The target is a virulence protein from Bacteroidales: MSRGIITISETDAVTMPTAPVWMMQFEIADLFGVFSCNVRKAIRAIYKNNELNEADTMRYIRQPDGISYDVYNLELVIAIAFRICSKESALFRRFIINEISTTKRETPVTLFVSCGRSNNRWYS

The starting binder is a nanobody, numbered sequentially rather than by an antibody scheme: ELQLVESGGGLVQAGGSLTVSCAASGRTISTYYMAWSRQAPGKERELVAGISPRGRTRYADTVKGRFTISRDNAKNTLYLQMNSLKPEDTAMYYCAAHDESRRPDDDNLDYWGQGTQVTVSG

In silico complex, binder last:
Amino acid sequence: MSRGIITISETDAVTMPTAPVWMMQFEIADLFGVFSCNVRKAIRAIYKNNELNEADTMRYIRQPDGISYDVYNLELVIAIAFRICSKESALFRRFIINEISTTKRETPVTLFVSCGRSNNRWYS
Amino acid sequence: ELQLVESGGGLVQAGGSLTVSCAASGRTISTYYMAWSRQAPGKERELVAGISPRGRTRYADTVKGRFTISRDNAKNTLYLQMNSLKPEDTAMYYCAAHDESRRPDDDNLDYWGQGTQVTVSG
């Protein structure tokens, strides 16, 4: 199963993968436009403060040549974004907030097509 | 073990151009996050330019538009082309590399060269 990698284009468009997000440190550094040591410092702080559980947010992936990688899930990538000061981290944070807001709005609109009447108490 | 040796520093007049190089040995740099940092006397080291393994570049605002980072994986060499140099660009320039894989024979994730001096007069 391939792993998902988030990117930001030269036109500041955030691309979310369809596969589950699992990113290496340099891929996260590339995403946020910072050096890899800044990403590592953020990861250490997140785990030290028990903000996220390492067992739930990190995995090992081994290449055929015997080299292994640490890869981090979406939850950790989002947590890193809040610790890094860059144009790209700000763009990513804004994108995530927008996606959460848009997803909620899309759900109520879908219900308007069904059986033609509803006793639901929500009106948006 | 990755070794980094900078070269190409020197004295240059304001407005001039200079290319500094970082020759890598012991390992290929194609999978490393590579960077140039600089440190002027009495100031903190600052990241000047970076290039990811996938070729994405980033520059400090103070050098954007004037400096270009590049790498030649076949020569295992990192470059910094510096144009329109200013006296405030005077600093020791350091090549840096970060390895984020877990190699069986090495747990050192950060590599630095000894630096090359760039002095901009006038």

The site on the target mixes nonpolar surface (Phe26, Val34, Phe35, Ile43, Tyr47) with acidic residues (Glu27, Asp30, Glu54, Asp70) and basic ones (Arg40, Arg44). The starting binder meets it mainly through CDR2 and CDR3. All structures and changes in binding described here are predicted, not measured. Each variant is made from and compared with the reference, the best design so far.

Predicted binding by the p.Arg58Tyr, p.Arg102Tyr variant trails far behind that of the reference. Binder Arg58 originally rests on target Gly33, while Arg102 bonds to target Tyr60 and pairs with Asp70. Tyrosine cannot keep that salt bridge, a possible cause, though the variant has no reliable pose.

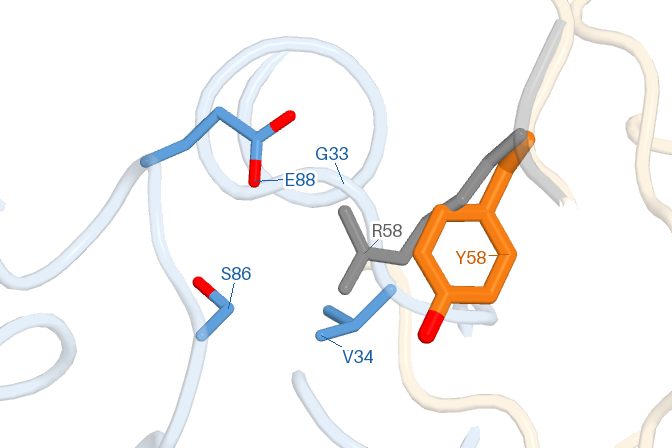
Substitution p.Arg58Tyr on the reference pose near target Gly33 and Val34, with the old side chain gray, the new orange and target residues blue. Dashes in these pictures mark polar contacts in a single prediction; a bond that most other predictions lack is treated as absent in the text.

For modelled binding, p.Tyr33Lys, p.Ser52Pro and p.Arg56Asn together are strongly detrimental. Binder Ser52 hydrogen-bonds to target Asp30, and binder Arg56 to the backbone of target Ile8. The new contacts are uncertain, but proline lacks serine's hydroxyl and may distort CDR2.

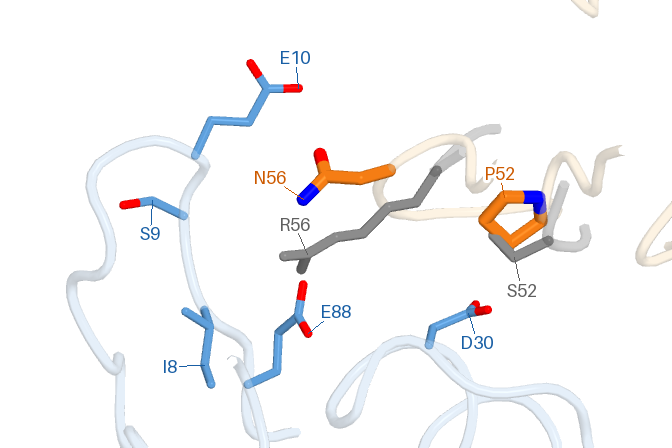
Substitutions p.Arg56Asn and p.Ser52Pro near target Ile8 and Asp30.

With p.His98Arg and p.Glu100Gln, the expected strength of binding shrinks. Binder Glu100 hydrogen-bonds to target Ser36 and the Phe26 backbone, and binder His98 grazes target Arg40. No clear pose emerges; added positive charge near that arginine may be unwelcome.

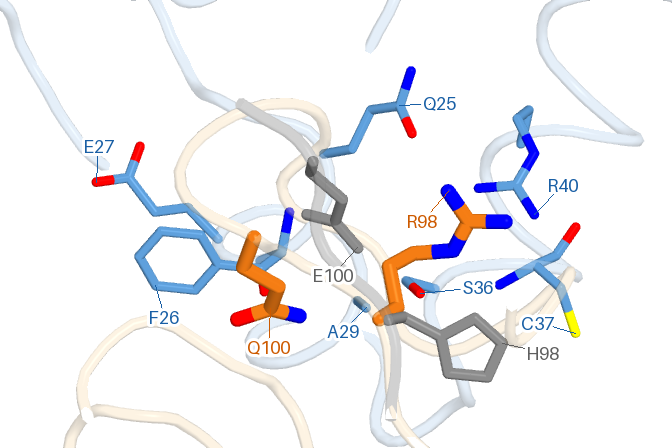
Substitutions p.Glu100Gln and p.His98Arg on the reference pose, near target Ser36 and Arg40.

Computed binding by the p.Arg54Gly, p.Arg102Val variant falls short of the reference. These binder arginines form salt bridges with target Glu27 and Asp70, respectively. Neither replacement is charged, which may explain why the variant cannot be placed with confidence.

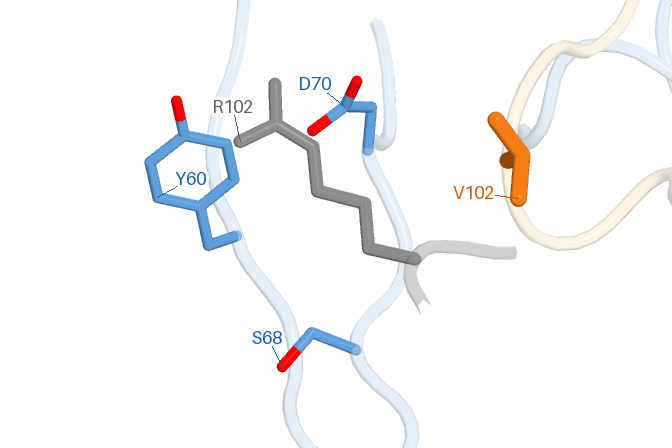
Substitution p.Arg102Val on the reference pose, near target Tyr60 and Asp70.

The combination of p.Tyr33Phe, p.Arg58Gln and p.Arg103Lys is predicted to be highly detrimental. The original residues make only modest contacts, with target Phe35, Gly33 and Ile67, respectively. These do not explain so large a loss, and the new arrangement is unresolved.

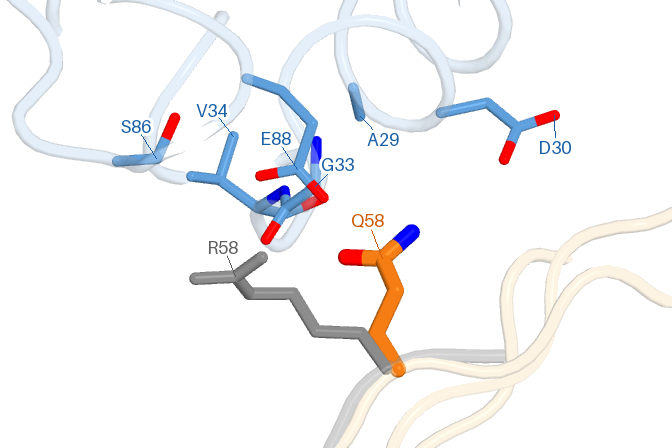
Substitution p.Arg58Gln on the reference pose, near target Gly33 and Val34.

For p.Arg58Glu with p.Arg102Lys, modelled binding weakens. Glutamate reverses the binder's charge beside target Gly33. Lysine stays positive but may not reproduce the way arginine's flat guanidinium engages both target Tyr60 and Asp70. No dependable pose is available to test this.

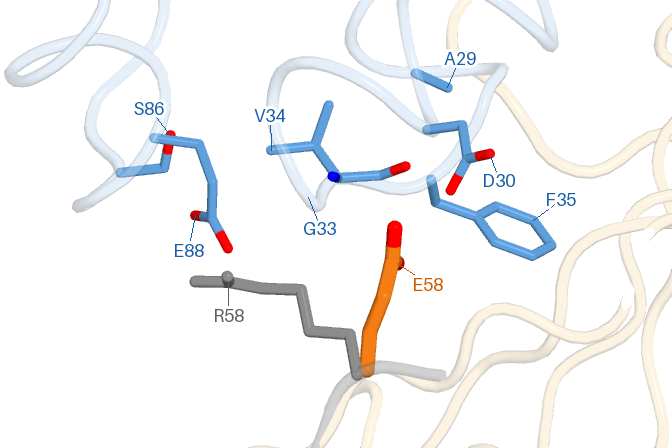
Substitution p.Arg58Glu on the reference pose, near target Gly33 and Glu88.

Predicted binding by the p.His98Arg, p.Pro104Gly variant lags behind that of the reference. Its placement is uncertain. Arginine again replaces a residue near target Arg40, while glycine may loosen CDR3 where proline had brushed target Gly66.

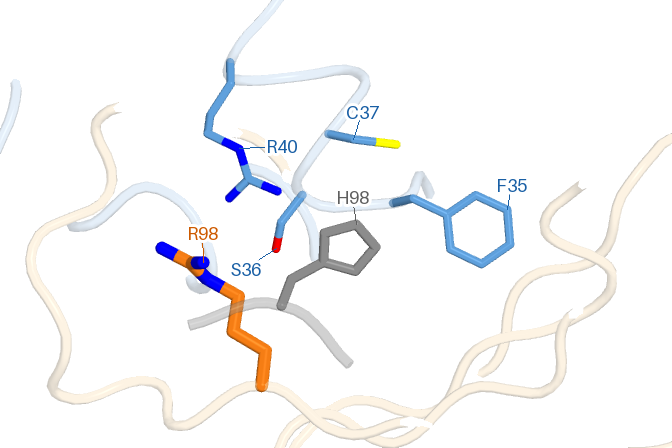
Substitution p.His98Arg near target Ser36 and Arg40.

For computed binding, p.Tyr33Met with p.Ser52Met is severely detrimental. Binder Tyr33 only skims target Phe35, but Ser52 supplies a hydroxyl to target Asp30. Methionine is bulkier and cannot replace that bond, which may contribute to the lack of a settled pose.

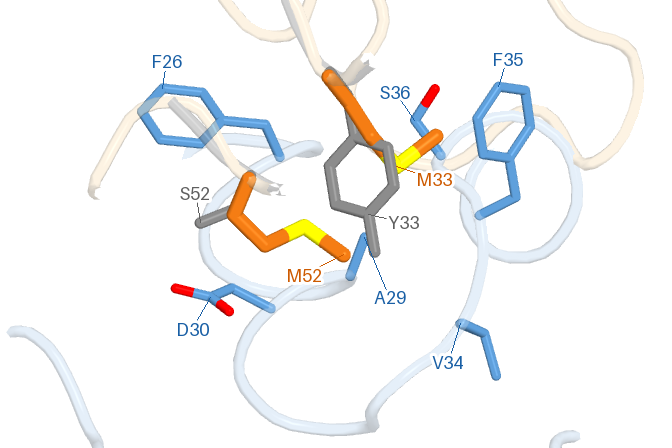
Substitutions p.Ser52Met and p.Tyr33Met on the reference pose, near target Asp30 and Phe35.

With p.Arg54Tyr and p.Glu100Ser, expected affinity declines. Tyrosine forfeits the charge pairing with target Glu27, and serine has less reach than glutamate toward target Phe26 and Ser36. Either could matter, and the new contacts cannot be assigned.

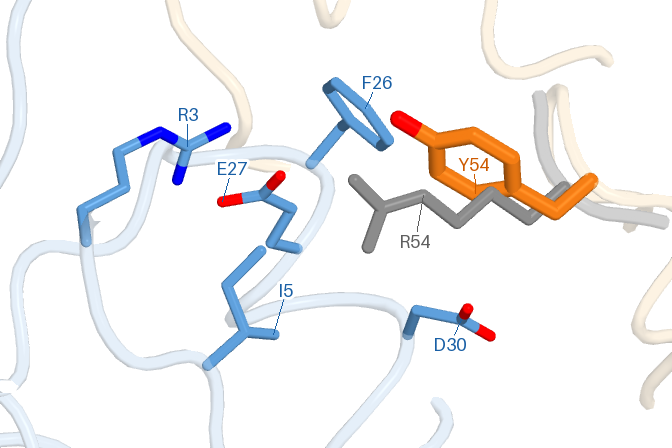
Substitution p.Arg54Tyr on the reference pose, near target Phe26 and Glu27.

Modelled binding by the p.Ala35Phe, p.Arg103Met, p.Pro104Glu variant trails that of the reference. Binder Ala35 has no lasting target contact, and the other two lightly touch target Ile67 and Gly66, so contacts explain little. The pose is doubtful; phenylalanine may crowd the nanobody's own structure.

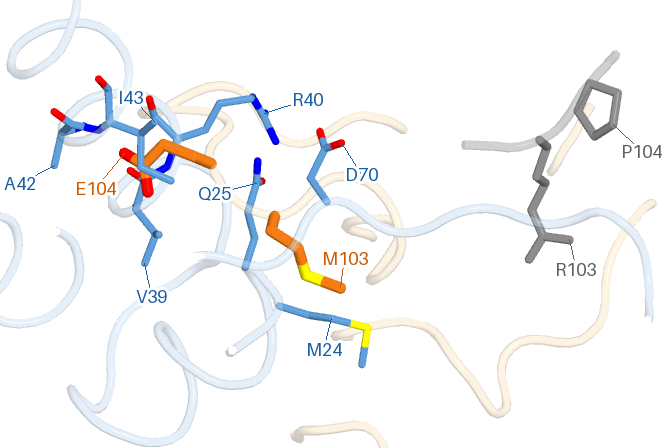
Substitutions p.Arg103Met and p.Pro104Glu on the reference pose, near target Gln25, Arg40 and Asp70.

Together, p.Tyr33Met, p.Met34Ile and p.Arg58Ser are very harmful to predicted binding. Smaller side chains replace those meeting target Phe35 and Gly33, while binder Met34 makes no steady target contact. Without a credible pose, lost surface cannot be distinguished from disturbed internal packing.

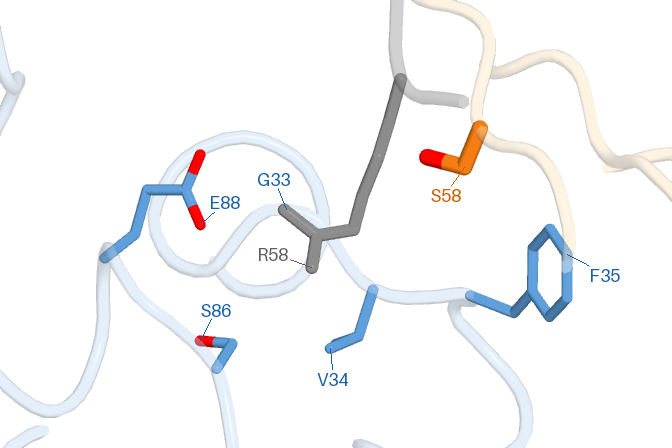
Substitution p.Arg58Ser near target Gly33, Val34 and Phe35.

For p.Arg102Phe with p.Leu109Pro, computed binding strength drops. Phenylalanine might still lie against target Tyr60 but cannot pair with Asp70. Binder Leu109 makes no sustained contact, though proline there could strain CDR3. The resulting geometry is unclear.

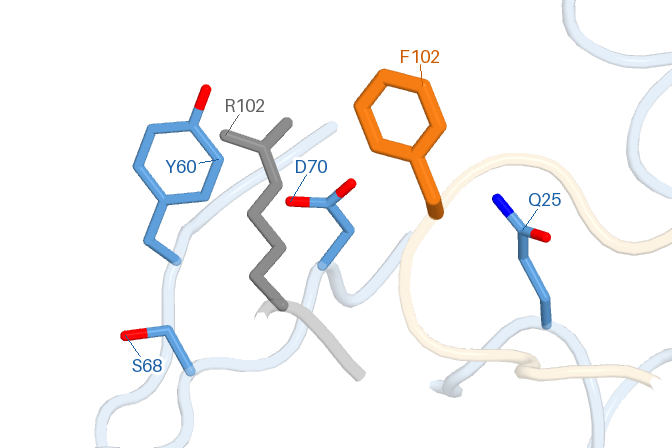
Substitution p.Arg102Phe on the reference pose, near target Tyr60 and Asp70.

Predicted binding by the p.Tyr33Pro, p.Arg58His, p.Glu100Ala variant resembles that of the reference. In a shifted pose, binder Pro33 meets target Ser36, and His58 extends its contact from target Gly33 to Val34 and Phe35. Binder Ala100 loses glutamate's hydrogen bonds, but others form, to target Gln25, Asp30 and Arg40. Gains appear to offset losses, and the starting design remains the reference.

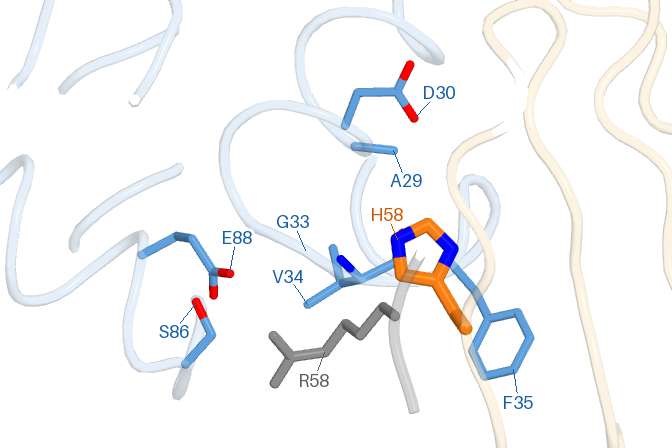
Substitution p.Arg58His near target Gly33, Val34 and Phe35.

For modelled binding, p.Pro104Tyr with p.Leu109Ile is strongly beneficial. Where proline scarcely reached the target, binder Tyr104 lies among target Ile43, Arg44, Tyr47, Glu54 and Met58, hydrogen-bonding to Glu54. The pose shifts, and binder Glu100 and Arg103 gain salt bridges to target Arg40 and Glu54, respectively. An aromatic ring with a polar tip plausibly suits this partly nonpolar patch. Binder Ile109 has no steady contact, but an indirect contribution cannot be excluded. Both substitutions are carried forward.

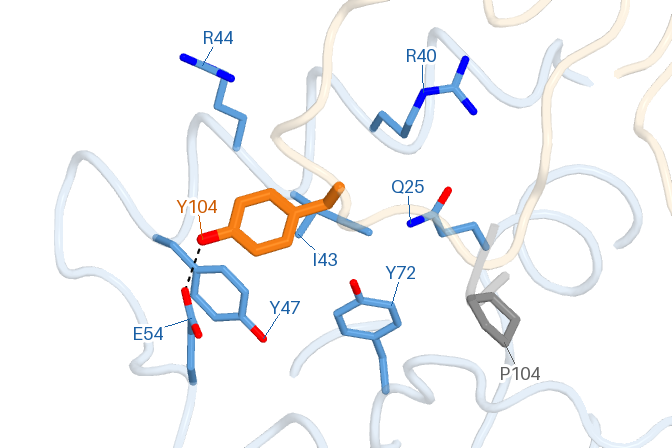
Substitution p.Pro104Tyr near target Ile43, Tyr47 and Glu54, with the old binder laid onto the new pose.

With p.Arg58Ile and p.Glu100Asp, the expected strength of binding grows. Binder Ile58 gives up a hydrogen bond to the target Gly33 backbone but still covers Gly33, Val34 and Phe35, a stretch that should suit a nonpolar side chain. The shorter Asp100 keeps the bond to target Ser36 while losing those to Phe26 and Arg40. Binder His98 also leaves target Arg40, which Ile109 now touches, and binder Arg56 gains bonds to target Asp30 and Glu88. The benefit may lie in this overall rearrangement, and the variant becomes the reference.

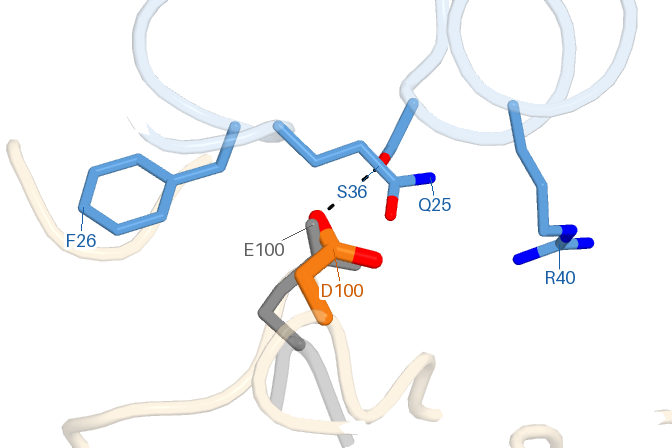
Substitution p.Glu100Asp near target Gln25, Ser36 and Arg40.

Computed binding by the p.Arg56His, p.His98Phe, p.Asp106Ser variant surpasses that of the reference. Binder His56 stays against target Asp30 without arginine's polar bonds, while binder Phe98 and Ser106 make only glancing contacts. Binder Asp107 loses a salt bridge to target Arg44, but the backbone of binder Arg103 and Tyr104 gains hydrogen bonds to target Arg40. Better seating of CDR3 may be responsible. All three substitutions are kept.

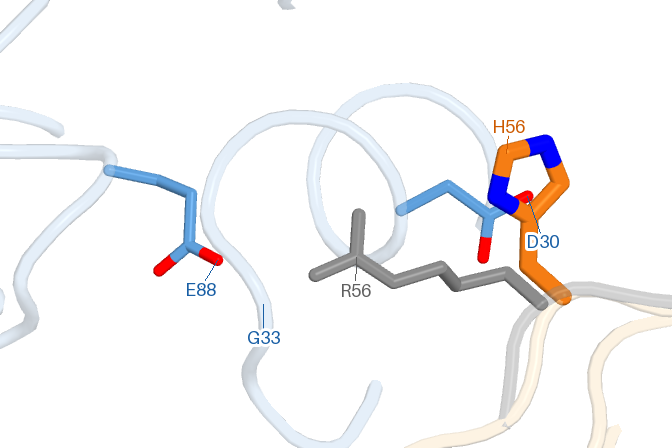
Substitution p.Arg56His near target Asp30 and Glu88.

For predicted binding, p.Ser52Asn, p.Arg103Leu and p.Tyr104Met together are strongly detrimental. They alter the binder's hydrogen-bond donor to target Asp30, remove the aromatic ring, and eliminate the groups bonded to target Glu54. Any of these could account for the loss, and no trustworthy pose remains.

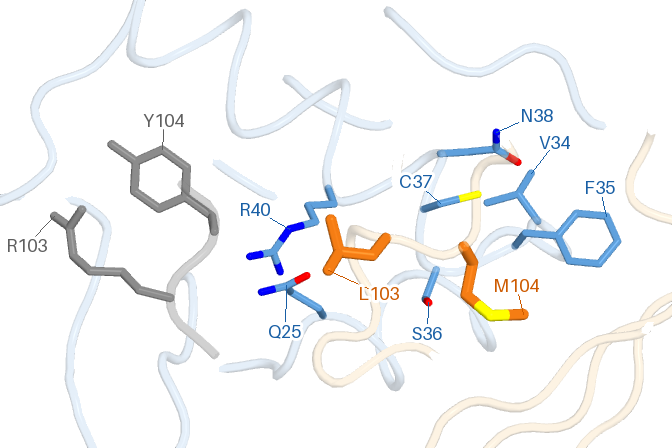
Substitutions p.Tyr104Met and p.Arg103Leu on the reference pose, near target Phe35, Cys37 and Arg40.

The best design carries p.Arg56His, p.Arg58Ile, p.His98Phe, p.Glu100Asp, p.Pro104Tyr, p.Asp106Ser and p.Leu109Ile. It has a confidently modelled interface and is predicted to bind far better than the start: ELQLVESGGGLVQAGGSLTVSCAASGRTISTYYMAWSRQAPGKERELVAGISPRGHTIYADTVKGRFTISRDNAKNTLYLQMNSLKPEDTAMYYCAAFDDSRRYDSDNIDYWGQGTQVTVSG

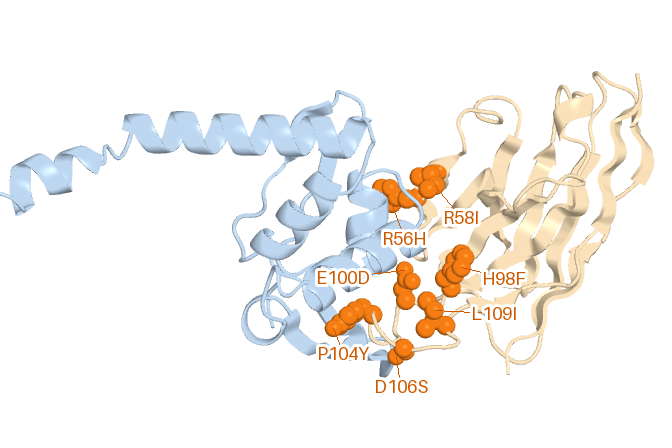
The final complex, with the target pale blue, the binder pale orange and side chains that differ from the start as orange spheres.

The predictions favor a binder anchored by both CDR3 and CDR2. In CDR3, they favor tyrosine at 104 against the target patch around Ile43 and Tyr47, arginine at 103 to pair with target Glu54, and a backbone from 102 to 104 placed to bond with target Arg40. A short hydrogen-bond acceptor at 100 suits target Ser36, although that bond appears replaceable. In CDR2, they favor a small hydroxyl at 52 for target Asp30, proline at 53 against target Phe26, a positive charge at 54 for target Glu27, and a nonpolar side chain at 58 across target Gly33 to Phe35.

They disfavor variants that replace binder Ser52, Arg54 or Tyr104, put arginine at 98, or, in the starting pose, replace Arg102. Replacing binder Tyr33 is also risky, with only the proline-containing variant holding level. Because every substitution comes with others, these preferences are inferences from combinations.